# Designing an antibody Fv against a probable [Fe-S]-dependent transcriptional repressor

The target is a probable [Fe-S]-dependent transcriptional repressor, or possibly one domain of it: MASLLQVRDALAICGSAQAQQLSRQLNAPLPLVQAMLDRLIALGKAECRVMDDGGCLSGACKHCPEGKACTTRVYRLKA

The starting Fv, numbered sequentially along each chain: VH: QVQLQQSGPELVRPGASVKMSCKASGYTFTKSFLHWVKQRPGQALEWIGMIFPQYDYTTLNQKFRGKATLNVDKSSNTAYMQLSSLTSEDSAVYYCARLDPARSYWGQGTTLTVSS VL: DIQMTQSPASLSASVGETVTITCRASENIGNVLTWYQQKQGKSPQLLVYNAYNKAEGVPSRFSGSGSGTQFSLKINSLQPEDFGGYFCQHEDEDNITFGGGTKLEVK

Every structure and binding outcome here is a prediction, with no measured affinity behind it.

## Light-chain CDR2 and the heavy-chain loops

What follows from light-chain K54L, at a CDR2 lysine with no steady target contact? The calculation has no real preference, so the starting Fv remains the working design. The variant cannot be placed confidently on the target, leaving the leucine's contacts unknown.

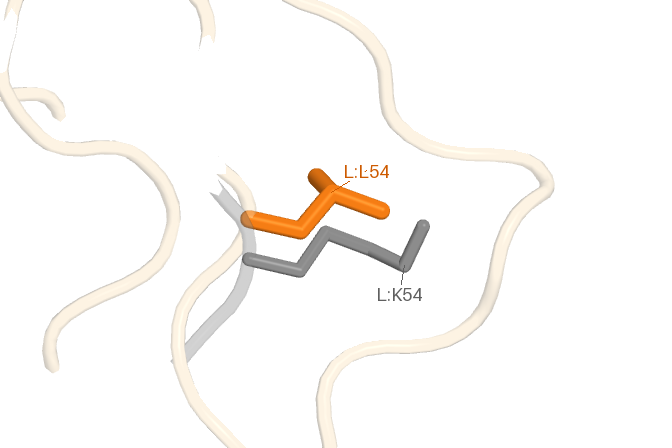
Light-chain K54L, with no target residue near enough to draw; close-ups show old side chains in gray, new ones in orange and target residues in blue. The close-ups each come from a single predicted structure, whose polar contacts are dashed; the description keeps to bonds found in a majority of the models.

How does heavy-chain Y55F+P101T fare, when Tyr55 in CDR2 lies against target Met1, Pro29 and Leu32, and Pro101 in CDR3 against Ala42? The pair is disfavored by the calculation and dropped. No reliable pose emerges, and the lost hydroxyl cannot be judged apart from the lost proline ring.

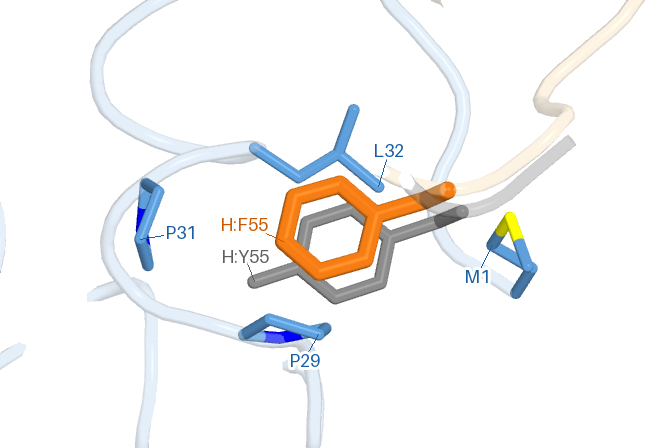
Heavy-chain Y55F beside target Met1, Pro29, Pro31 and Leu32.

## Light-chain CDR3

Light-chain Asp94 only grazes target Leu5, so what does D94R do? The calculation favors it, and it enters the working design. Arg94 packs against Leu5, while heavy-chain Tyr57 gains contact with target Ala2 and a hydrogen bond to its backbone. Arginine's longer reach may contribute, though the effect of reversing the charge is unclear.

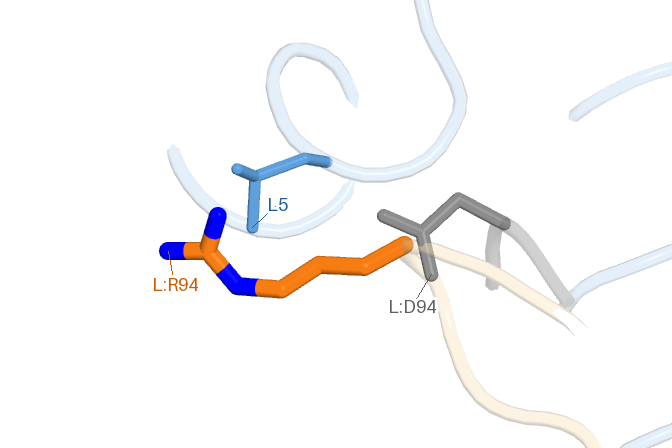
Light-chain D94R beside target Leu5.

What about light-chain E93Q, where the glutamate rests on target Leu4, Leu5 and Arg8 and forms salt bridges with Arg8 and Lys45? This variant is disfavored, and Glu93 stays. Its pose is uncertain, but glutamine keeps nearly the same shape without the charge, suggesting that the two basic target residues call for an acid.

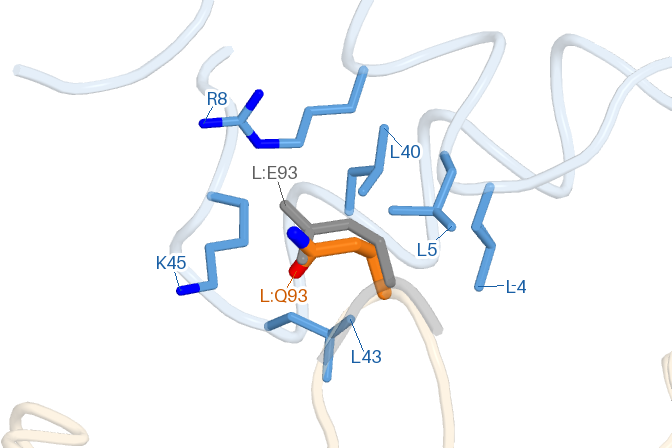
Light-chain E93Q among target Leu4, Leu5, Arg8, Leu40, Leu43 and Lys45.

Light-chain Glu91 forms a salt bridge with target Arg39 and touches Leu43, while Asp92 skims Leu43 and Lys45; how does E91D+D92T compare? The calculation disfavors the pair, and neither change is kept. Asp91 retains both contacts, Thr92 brushes only Leu43, and heavy-chain Phe52 gains target Pro31. However, heavy-chain His35 and the Leu99 backbone lose their hydrogen bonds to Arg39, and light-chain Glu93 loses its bridge to Lys45. The shorter acid may disturb this polar network, but the threonine could also be responsible.

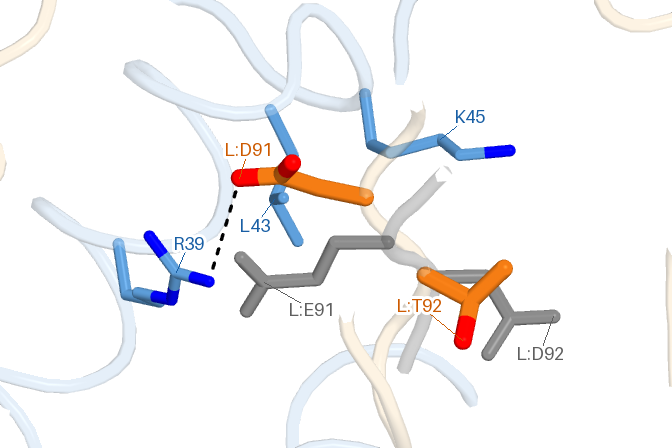
Light-chain E91D+D92T near target Arg39, Leu43 and Lys45.

## The heavy-chain aromatics and light-chain position 94

Heavy-chain Phe52 in CDR2 covers target Leu32 and Ala35, and Tyr55 now meets Pro29, Pro31 and Leu32; what comes of F52Y+Y55F? Favored by the calculation, both changes join the working design. Each ring keeps its partners, so the contacts do not explain the gain. Phenylalanine plausibly suits the nonpolar proline and leucine patch, but neither change is tested alone.

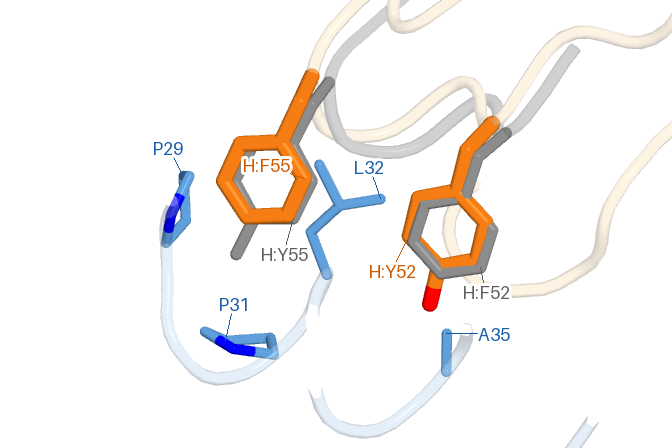
Heavy-chain F52Y+Y55F against target Pro29, Pro31, Leu32 and Ala35.

What happens with light-chain R94L, given that the arginine leans on target Leu5? The variant is disfavored and set aside. Leu94 still meets Leu5, and light-chain Glu93 gains packing against target Lys45. Yet heavy-chain Phe33 loses target Met36 and heavy-chain Met50 loses Leu4, which hints that position 94 affects how the other chain sits.

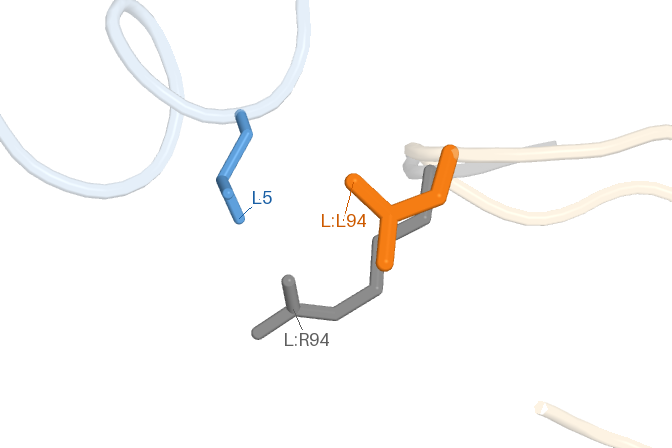
Light-chain R94L next to target Leu5.

Heavy-chain Phe33 in CDR1 lies on target Ala35 and Met36, so how is F33L received? The calculation disfavors it, and the phenylalanine remains. Leu33 contacts target Arg39 instead, and heavy-chain Tyr57 loses its hydrogen bond to target Ala2. A smaller, branched side chain probably covers this stretch of helix less well than a flat ring.

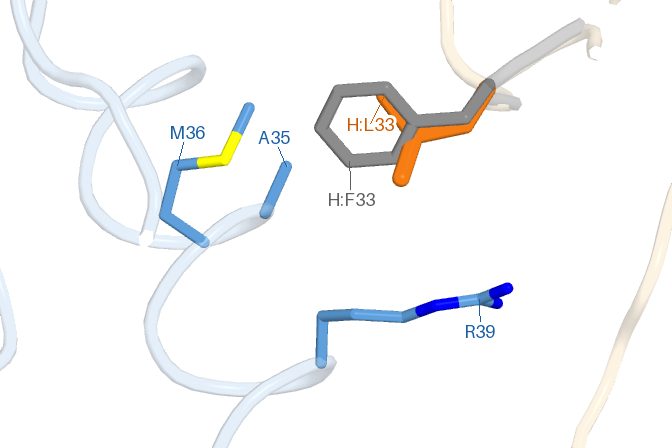
Heavy-chain F33L with target Ala35, Met36 and Arg39.

What is the effect of heavy-chain Y52M, replacing the ring over target Leu32 and Ala35? It is strongly disfavored and discarded. Met52 hardly reaches either residue, and light-chain Arg94 ends up near the like charge of target Arg8. A flexible chain seems a poor substitute for the ring's broad face.

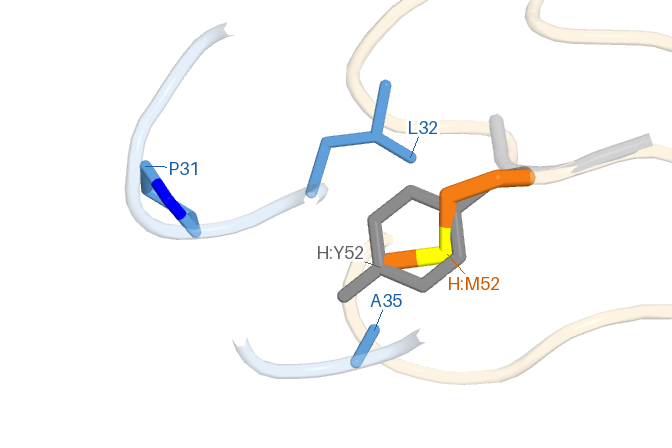
Heavy-chain Y52M near target Pro31, Leu32 and Ala35.

And heavy-chain Y52W+D100W, which alters that same ring along with a CDR3 aspartate just touching target Arg39? The calculation disfavors this by a wide margin, so both are dropped. There is no trustworthy pose to inspect. Either tryptophan might be too bulky, or losing an acid near Arg39 might matter.

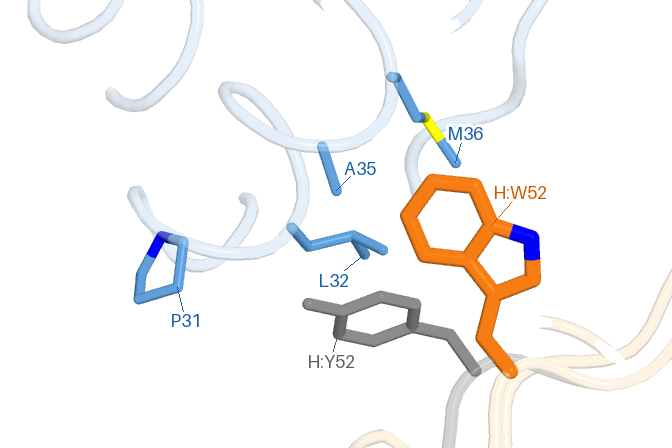
Heavy-chain Y52W, one of the two changes, with target Pro31, Leu32, Ala35 and Met36.

How does light-chain R94F do in place of the arginine against target Leu5? It is disfavored, and Arg94 stays. The ring packs on Leu5, but heavy-chain Met50 again loses target Leu4. Since leucine and phenylalanine both reach Leu5, that contact alone cannot explain the preference for arginine; its flexibility or charge may matter.

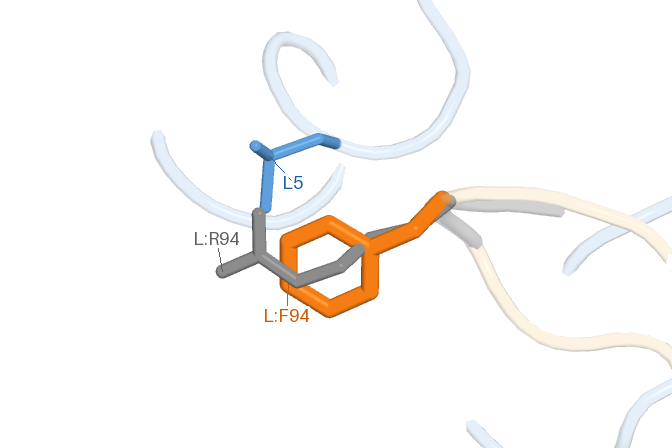
Light-chain R94F beside target Leu5.

What does heavy-chain F33R do where the ring sits on target Ala35 and Met36? Heavily disfavored by the calculation, it is not kept. No dependable pose is found. A likely difficulty is placing a positive charge on a nonpolar patch beside target Arg39.

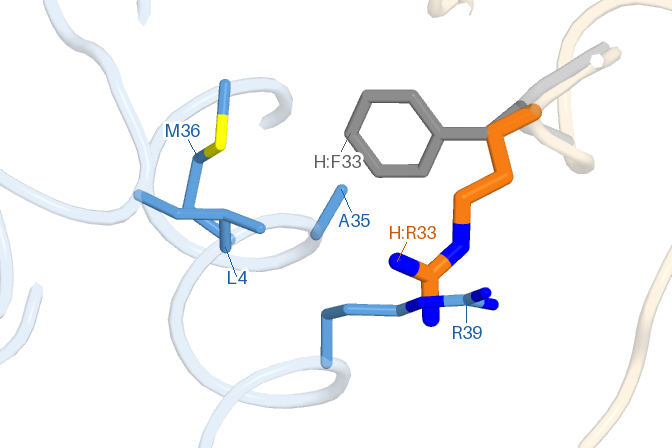
Heavy-chain F33R, laid onto the earlier design's pose, with target Leu4, Ala35, Met36 and Arg39.

## Around the target's N-terminus, Arg39 and Lys45

Heavy-chain Tyr57 in CDR2 contacts target Met1, Ala2, Leu32 and Met36 and hydrogen-bonds to the Ala2 backbone; what results from Y57D? The calculation strongly favors it, and the working design takes it on. Asp57 keeps the hydrogen bond and the packing on Met1 and Leu32, but no longer packs on Ala2 or Met36. The contacts alone do not explain so large a gain. A compact acid may simply fit better beside the target's N-terminus.

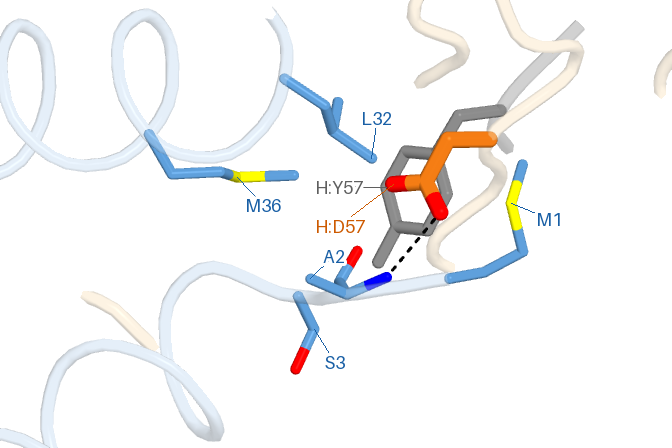
Heavy-chain Y57D among target Met1, Ala2, Ser3, Leu32 and Met36.

What about heavy-chain H35P, at the CDR1 histidine that hydrogen-bonds to target Arg39? It is neither favored nor disfavored, and His35 is retained. Pro35 makes no lasting target contact, so this bond appears dispensable, perhaps because Arg39 has other partners.

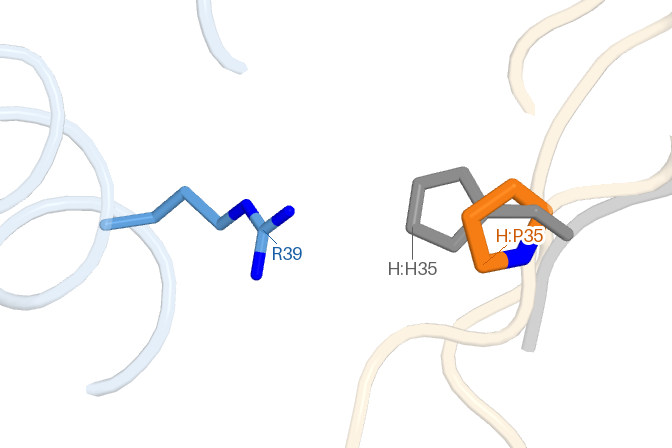
Heavy-chain H35P near target Arg39.

Light-chain Asp92 in CDR3 lightly brushes target Leu4, Leu43 and Lys45, so what does D92N bring? The calculation rates it about level, leaving the working design unchanged. Asn92 makes the same faint contacts, suggesting that this charge matters little, unlike that of neighboring Glu93.

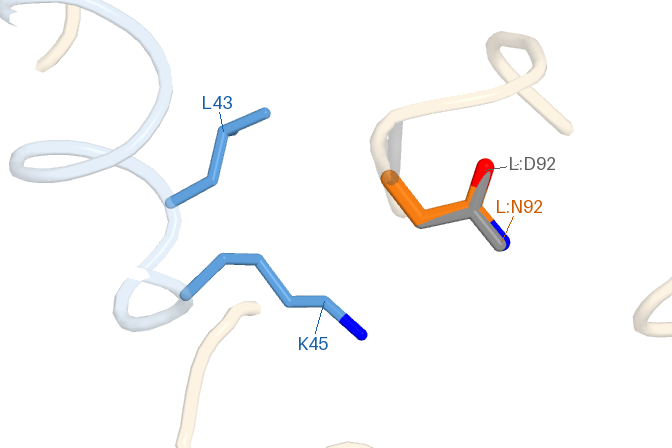
Light-chain D92N beside target Leu43 and Lys45.

How does heavy-chain F33D fare, with the ring now spanning target Ala35, Met36 and Arg39? This variant is strongly disfavored and left behind. The Fv adopts a different pose, in which Asp33 touches and hydrogen-bonds to target Ser3. Even with Arg39 nearby, an acid apparently cannot replace the ring's nonpolar packing.

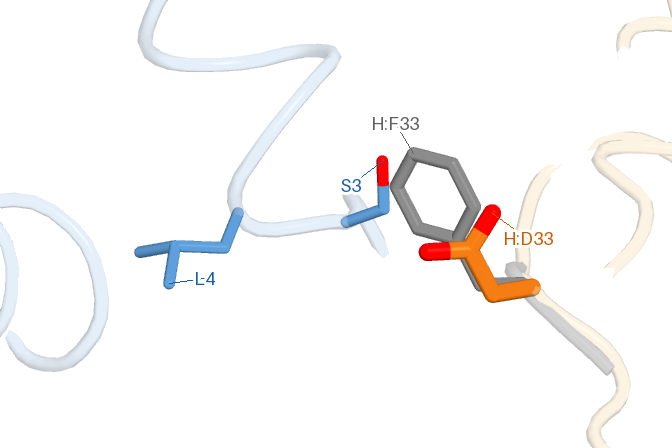
Heavy-chain F33D with target Ser3 and Leu4, the old binder laid onto the new pose.

## What this target wants

The best design carries light-chain D94R and heavy-chain F52Y+Y55F+Y57D. The calculation strongly favors it over the start and models its interface confidently.

Its sequence is: VH: QVQLQQSGPELVRPGASVKMSCKASGYTFTKSFLHWVKQRPGQALEWIGMIYPQFDDTTLNQKFRGKATLNVDKSSNTAYMQLSSLTSEDSAVYYCARLDPARSYWGQGTTLTVSS VL: DIQMTQSPASLSASVGETVTITCRASENIGNVLTWYQQKQGKSPQLLVYNAYNKAEGVPSRFSGSGSGTQFSLKINSLQPEDFGGYFCQHEDERNITFGGGTKLEVK

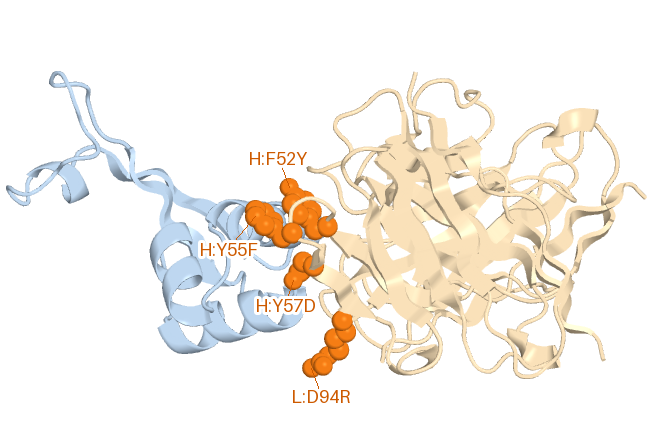
The final complex, with the target in pale blue, the Fv in pale orange and side chains that differ from the start as orange spheres.

The predictions favor aromatic rings over the target's nonpolar surface: heavy-chain Phe33 on Ala35, Met36 and Arg39, Tyr52 on Leu32 and Ala35, and Phe55 on Pro29, Pro31 and Leu32. Beside the target's N-terminus, they prefer a small aspartate at heavy-chain 57 to tyrosine.

They also favor acids facing the target's basic residues, with light-chain Glu93 bridging Arg8 and Lys45 and Glu91 bridging Arg39. At light-chain 94, against target Leu5, arginine is preferred to aspartate, leucine and phenylalanine. Light-chain 54 and 92 and heavy-chain 35 each tolerate the one change tried.

The changes to avoid, by these predictions, are leucine or especially a charge at heavy-chain 33, methionine at heavy-chain 52, and neutralizing light-chain Glu93. Light-chain E91D+D92T, heavy-chain Y55F+P101T and heavy-chain Y52W+D100W are disfavored as pairs, with no single change shown to be the cause.